Tuning a nanobody against a Deinococcus DUF4326 protein

The starting design was a nanobody modelled against loops and a helix of a DUF4326 domain-containing protein from Deinococcus. All structures and binding outcomes here were computed, and none was measured.

Target sequence: MTHRLLGTVEIGNVRTLVKERGKTYVYVGRGRAPDGLEHAHLGNPFVVGAGYAQGEAAAAFLPWLRTEYRRGAVIRRTLEDLARRVRAGEHLVLVCWCAPRPCHAEHLRSAVLGLAAQD

Starting nanobody: QVQLVESGGGLVQAGGSLRLSCAASGSLYDIAARGWYRQAPGKQRELVAAILGPDALMYADSVKGRFTISRDNAKNTVYLQMNSLKPGDTAVYYCNLILRSRYGFAHYWGQGTQVTVSS

The predicted pose of the binder on its target:
Amino acid sequence: MTHRLLGTVEIGNVRTLVKERGKTYVYVGRGRAPDGLEHAHLGNPFVVGAGYAQGEAAAAFLPWLRTEYRRGAVIRRTLEDLARRVRAGEHLVLVCWCAPRPCHAEHLRSAVLGLAAQD
Amino acid sequence: QVQLVESGGGLVQAGGSLRLSCAASGSLYDIAARGWYRQAPGKQRELVAAILGPDALMYADSVKGRFTISRDNAKNTVYLQMNSLKPGDTAVYYCNLILRSRYGFAHYWGQGTQVTVSS
Repeated sequence: MTHRLLGTVEIGNVRTLVKERGKTYVYVGRGRAPDGLEHAHLGNPFVVGAGYAQGEAAAAFLPWLRTEYRRGAVIRRTLEDLARRVRAGEHLVLVCWCAPRPCHAEHLRSAVLGLAAQD
Repeated sequence: QVQLVESGGGLVQAGGSLRLSCAASGSLYDIAARGWYRQAPGKQRELVAAILGPDALMYADSVKGRFTISRDNAKNTVYLQMNSLKPGDTAVYYCNLILRSRYGFAHYWGQGTQVTVSS
């Protein structure tokens, strides 16, 4: 028996997304958020086709994200806010254009879940 | 309003060394990444080396141990030291700067500098 019920973090794709009751949808891509989605401003700066393959762009995102977090940027506050919502039991879906292909959203999911598990 | 000026390219025998420089000027207020890319004739542009955020480094597997990226932030300049050059390193080398914008990122590219490695 757990003393604490955390929320969840899933990854969705804008093109195939089917919204479910009880989940919060947060856009993590570049550009303007699709209709009605909350924008987290967590887009991947590394562009597929401009020197990066899909997996390479996602891989470059992780060390970049760690660096932004360490320096206390706005990205850090955003990740901490998402983690607080998960800790409070919220069910998040991080929405991008590239899942299930390798995607920066998986690094975001891991970061948010890791922060939410801290006590 | 951002300008990138590359220098240091040229012709060199296999096994030789070159050092590329890229000086940036203009409105450099929120740098997400800086780096070097290359494009051989008939090939896609590919990453060579990048500085992600303030200090994380990334290298293509083909250049690890031979190339070193560095920077001088006071001069807004990025360098690429290329040692043990091989004919396969022949390409136009481009400097890249990625700035954070409101909903995404702006990419700036230099004009390119030719590196030719003779066998």

Residues are numbered sequentially along each chain, without an antibody scheme. The nanobody's A32 and A33 in CDR1, L52 in CDR2 and I98 in CDR3 covered a hydrophobic patch formed by target P45, F46, P63 and W64. Its framework residues Y37 and L47 met target G51 and Y52, while CDR3 stretched toward target G31, H39 and H41. Each candidate was built on, and compared with, the best design so far, called the baseline.

The first candidate, R100S, was predicted to bind worse. In CDR3, R100 had only grazed target W64 and I75, yet with serine the nanobody could not be placed reliably. Such light contacts do not explain the loss.

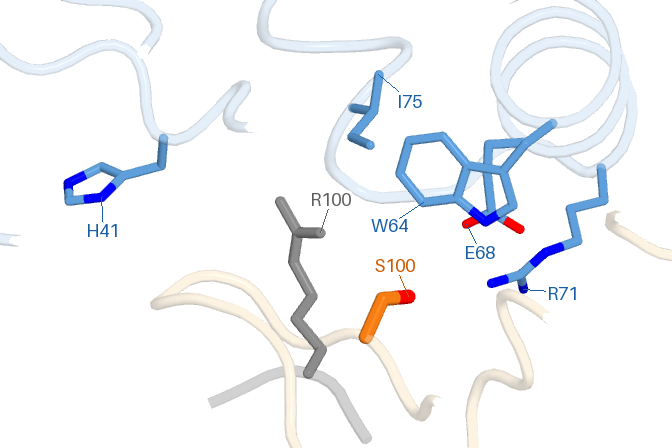
R100S near target W64, E68 and I75, with the old side chain gray, the new one orange and target residues blue. The close-ups each come from a single predicted structure, whose polar contacts are dashed; the text goes by what most predictions agree on, which may be fewer bonds.

G53L/P54D/Y103G reduced predicted binding and left the pose uncertain. In CDR2, G53 had brushed target W64, T67 and E68, and P54 had rested on target T67 and R71. In CDR3, Y103 had lain against target G31, H39 and H41. Crowding or lost packing could have been responsible.

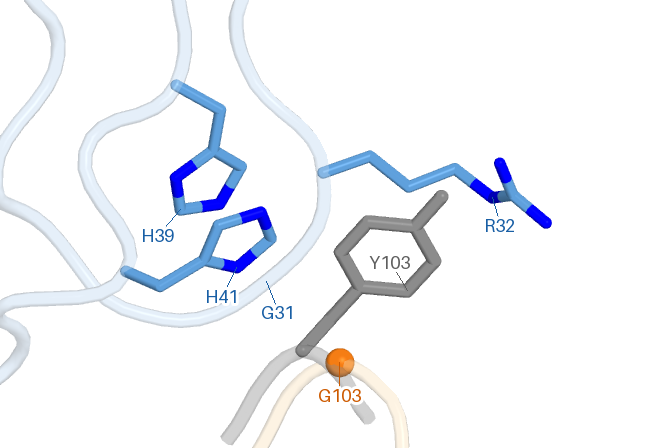
Y103G laid onto the baseline pose, with target G31, H39 and H41.

H107Y was predicted to be beneficial and became the baseline. Tyrosine kept this CDR3 position's hydrogen bond to the backbone of target P45. Its packing against target V47 disappeared, as did a salt bridge from binder D55 to target R70, so the contacts offer no clear reason for the gain.

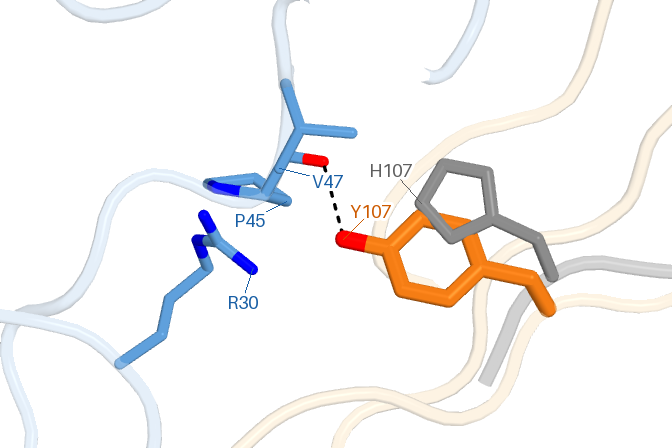
H107Y beside target R30, P45 and V47.

With M58F/Y107R, predicted binding was much stronger, and both mutations were carried forward. In CDR2, methionine had touched only target A60, whereas phenylalanine spread across E56, A59 and A60 of the target helix. R107 hydrogen-bonded to the backbone of target P45 and V47, despite the like charge of target R30 nearby. The pose shifted: binder Y37 left target Y52 for V48 and the F46 backbone, and binder A32 lost its hydrogen bond to target W64. A flat ring plausibly suits a surface of small alanines, and arginine can donate hydrogen bonds to several carbonyls, but the gain cannot be divided between them.

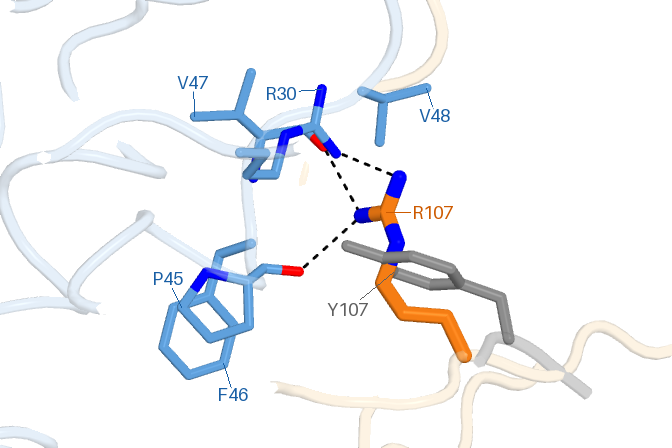
Y107R with target R30 and the loop from P45 to V48.

F58S was predicted to be strongly deleterious, and no dependable pose emerged. Serine is small and polar, so it probably left bare the stretch of target helix that the ring had covered.

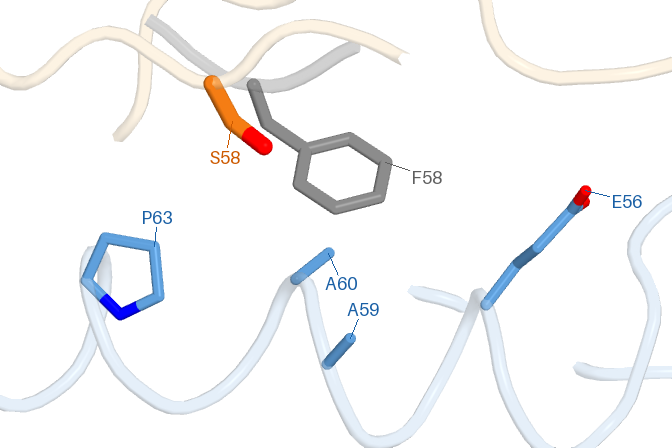
F58S facing target E56, A59 and A60.

Predicted binding was weaker for D30E/Y103F/R107F. In CDR1, D30 had formed a salt bridge with target R71, which glutamate only skimmed. Position 103 lost a faint contact with target H41. F107 leaned on target P45, but its ring could not supply arginine's hydrogen bonds, and binder Y37 lost its bond to the target F46 backbone. Together, these missing polar contacts may account for the decline.

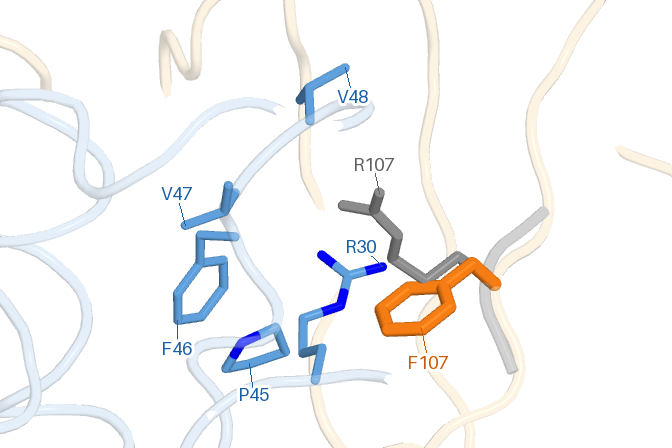
R107F next to target R30, P45 and V47.

The A33L candidate was predicted to bind far worse. Alanine had sat directly against target F46, and leucine yielded no trustworthy pose. There was probably too little room for a larger side chain, even a hydrophobic one.

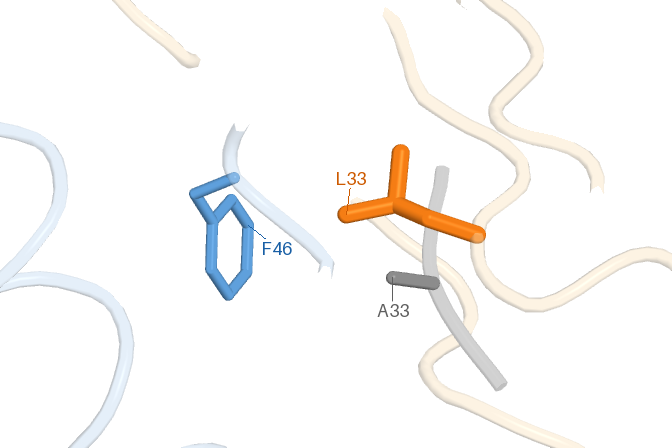
A33L and target F46.

Y103H left predicted binding essentially unchanged, and the baseline stayed. Since the pose shift, Y103 had made only glancing contact with target H41, and histidine found no lasting partner. The position appeared to have become peripheral.

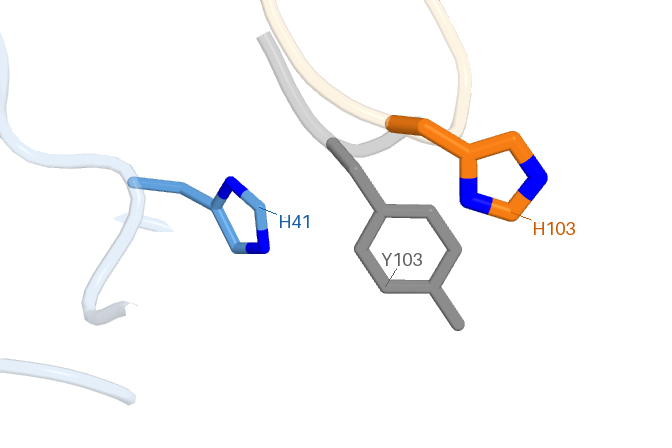
Y103H shown with target H41.

For F58M/S101R/R107Y, predicted binding was greatly reduced. M58 again reached only target A60, Y107 hydrogen-bonded to target P45 but no longer to V47, and CDR3 position 101 made no stable contact before or after. The pose moved, restoring the bond from binder Y37 to target Y52. This reversal supports the value of the F58 and R107 pair, though S101R may have contributed.

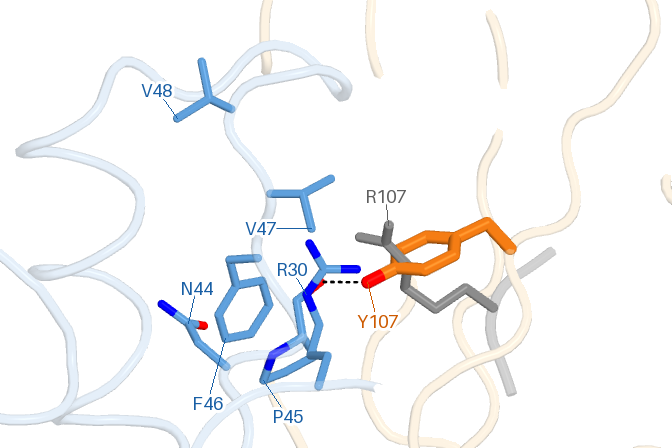
R107Y with target R30 and the loop from N44 to V48.

F58M/R100E/R107K was predicted to bind much worse, with no reliable placement. In the baseline, R100 formed a salt bridge with target E68, so glutamate there would be expected to repel its former partner. The candidate also gave up the ring at 58 and the arginine at 107, leaving several possible causes.

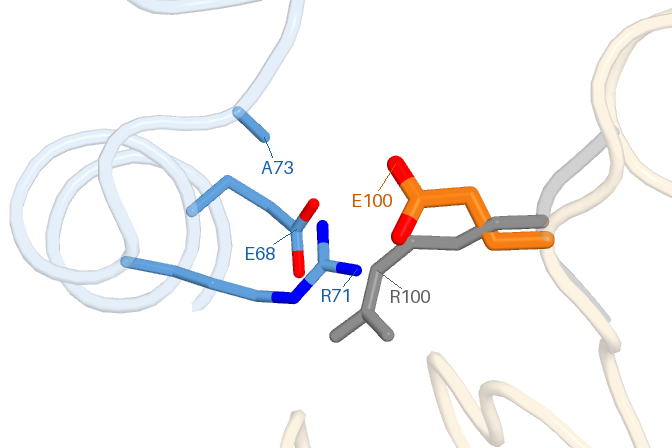
R100E laid onto the baseline pose, near target E68 and R71.

F58K made predicted binding far weaker and gave no convincing pose. Lysine might in principle pair with target E56, but a flexible, charged chain seems a poor substitute for a ring lying over target A59 and A60.

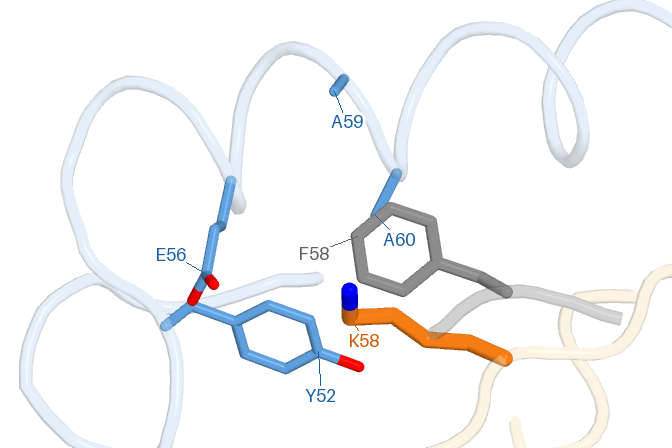
F58K among target Y52, E56, A59 and A60.

D30W/L52I/Y103H improved predicted binding and became the baseline. W30 gave up the salt bridge to target R71 for a passing touch, and H103 had no consistent contact. I52 met target F46, P63 and W64, just as leucine had. Isoleucine branches closer to the backbone and may fit this patch more snugly, but the contacts alone did not show which mutation helped.

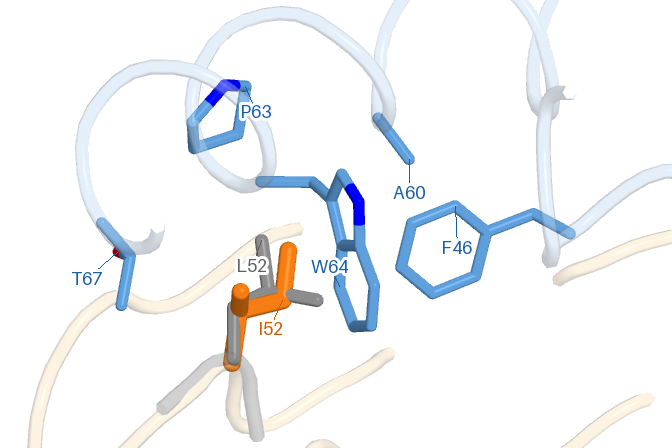
L52I against target F46, P63 and W64.

I52L on its own was predicted to be deleterious. Leucine touched the same target residues, while binder P54 gained packing against target R71 and binder R100 moved clear of that like charge. Neither change looks harmful. This single reversion showed that isoleucine was favored in this background, presumably for its shape.

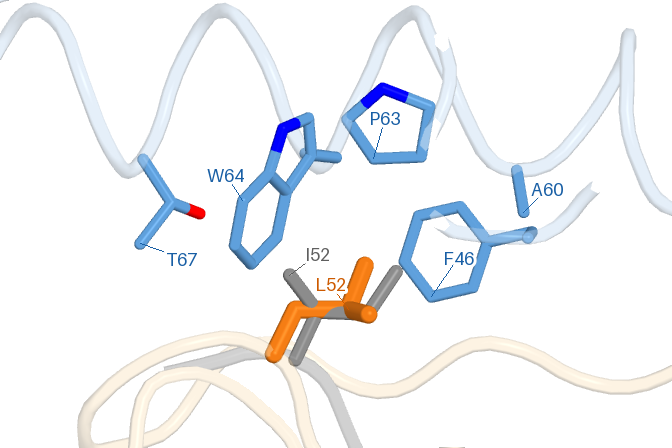
I52L surrounded by target F46, P63, W64 and T67.

With D55G/I98V/F105D, predicted binding was sharply reduced and the pose was unresolved. Neither D55 in CDR2 nor F105 in CDR3 held a steady contact in the baseline, but I98 pressed against target P45, F46 and W64. Shortening it may have opened a gap, although the other mutations could have disturbed their loops.

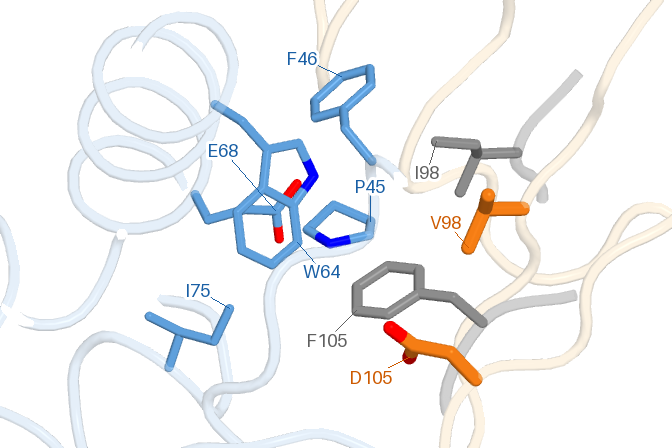
F105D and I98V with target P45, F46, W64 and E68.

A32S/I52L was predicted to be roughly neutral and was not kept. Where alanine had rested on target W64, serine hydrogen-bonded to target W64 and E68. Position 52 kept its partners, and binder R100 traded its salt bridge with target E68 for contacts with target H41 and I75. Since I52L alone had lost ground, serine seems to have compensated.

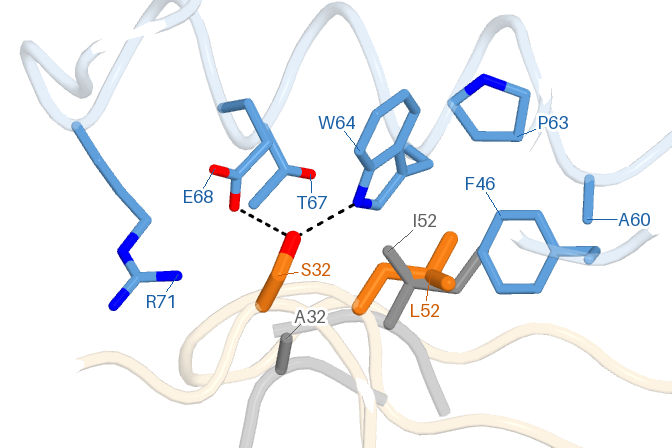
I52L and A32S near target F46, P63, W64 and E68.

The I52F/I98V candidate was predicted to bind far worse and could not be positioned with confidence. Both isoleucines had sat against target F46 and W64. Enlarging one while trimming the other probably spoiled a close fit, though neither change was tested alone.

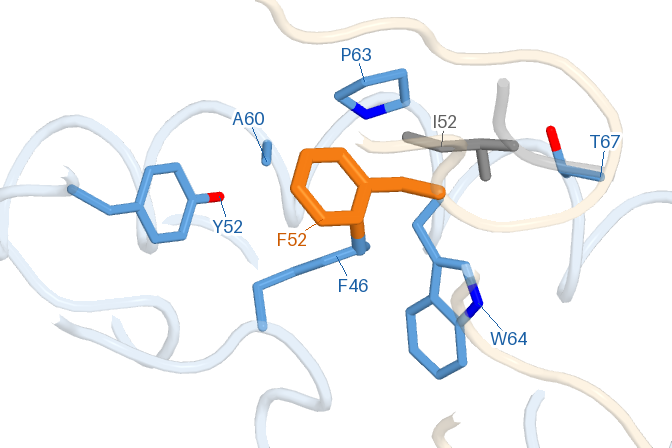
I52F beside target F46, Y52, P63 and W64.

Predicted binding was much weaker with R100Y/R107K, which produced no credible pose. Tyrosine cannot replace the salt bridge to target E68, and lysine lacks the broad guanidinium group that probably let R107 span the backbone of target P45 and V47. Either loss could have mattered.

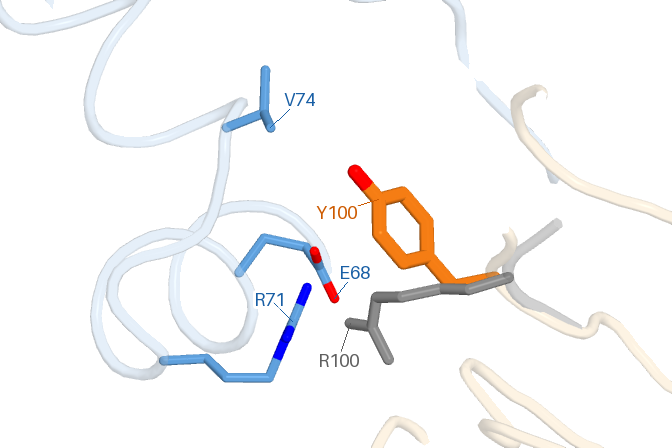
R100Y laid onto the baseline pose, with target E68, R71 and V74.

F58W/R100Y was predicted to be highly deleterious, and its placement was also uncertain. It removed the charge that paired with target E68 and introduced a bulkier ring where F58 had met target E56, A59 and A60. Because R100Y came along, tryptophan itself cannot be judged.

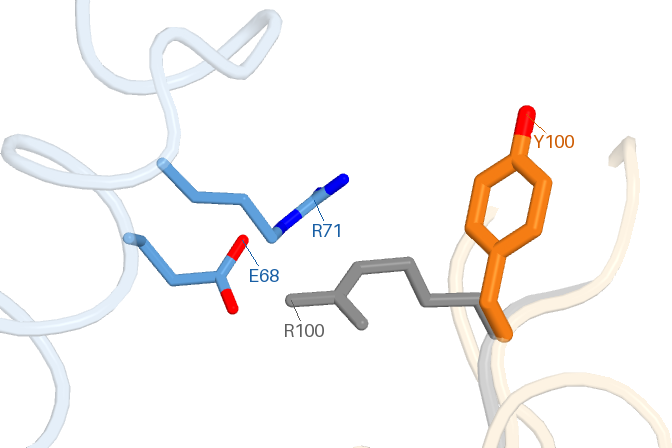
R100Y overlaid on the baseline pose, near target E68 and R71.

I52L/F58V/R107T greatly reduced predicted binding, leaving no clear pose. Besides restoring the less favored leucine, it shortened the side chains at 58 and 107. Valine probably covered little of the target helix, and threonine was unlikely to reach the backbone of target P45 and V47.

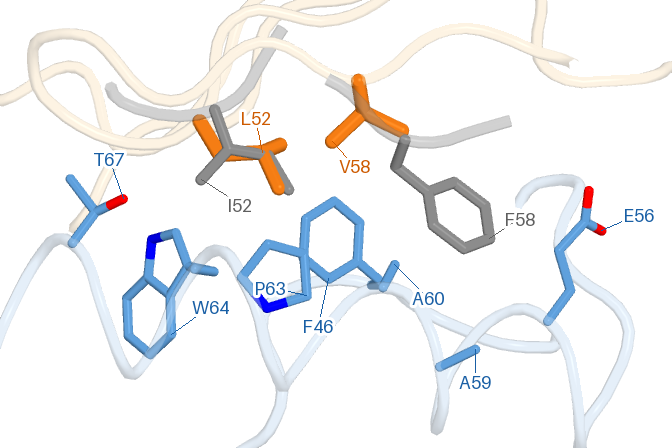
I52L and F58V with target F46, E56, A59, A60 and W64.

The best design overall was therefore the D30W/L52I/Y103H candidate, which differed from the start by D30W/L52I/M58F/Y103H/H107R. It was predicted to bind far better than the starting nanobody, with moderate confidence in its modelled interface.

Final nanobody: QVQLVESGGGLVQAGGSLRLSCAASGSLYWIAARGWYRQAPGKQRELVAAIIGPDALFYADSVKGRFTISRDNAKNTVYLQMNSLKPGDTAVYYCNLILRSRHGFARYWGQGTQVTVSS

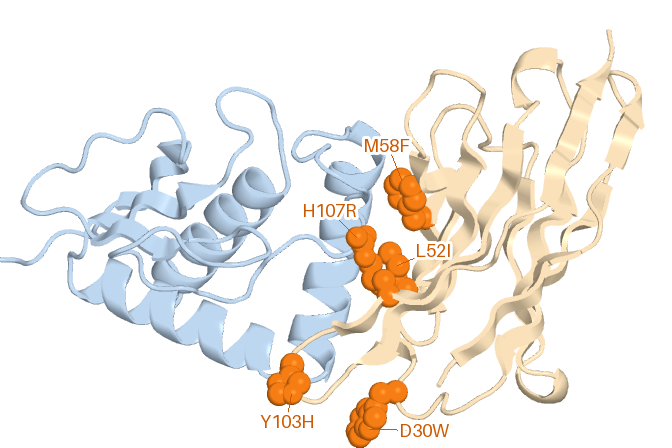
The whole final complex, with the target pale blue, the binder pale orange and side chains that differ from the start as orange spheres.

Against this target, the predictions favor a closely fitted hydrophobic center: a small alanine at binder position 33 and isoleucines at 52 and 98, covering target P45, F46, P63 and W64. Around it, they favor phenylalanine at 58 over target E56, A59 and A60, and arginine at 107 bonding to the backbone of target P45 and V47, although that arginine was never tested alone. They also favor keeping arginine at 100, near target E68. Framework Y37, R45, L47 and W109 completed the modelled interface around target F46 and V48.

Binder position 103 tolerated histidine, position 32 accepted serine alongside L52, and W30 had no demonstrated benefit of its own. The predictions argue against extra bulk at 33 and a small polar or positively charged residue at 58. Less directly, they also warn against a ring at 52, a shorter side chain at 98 and giving up the arginine at 107.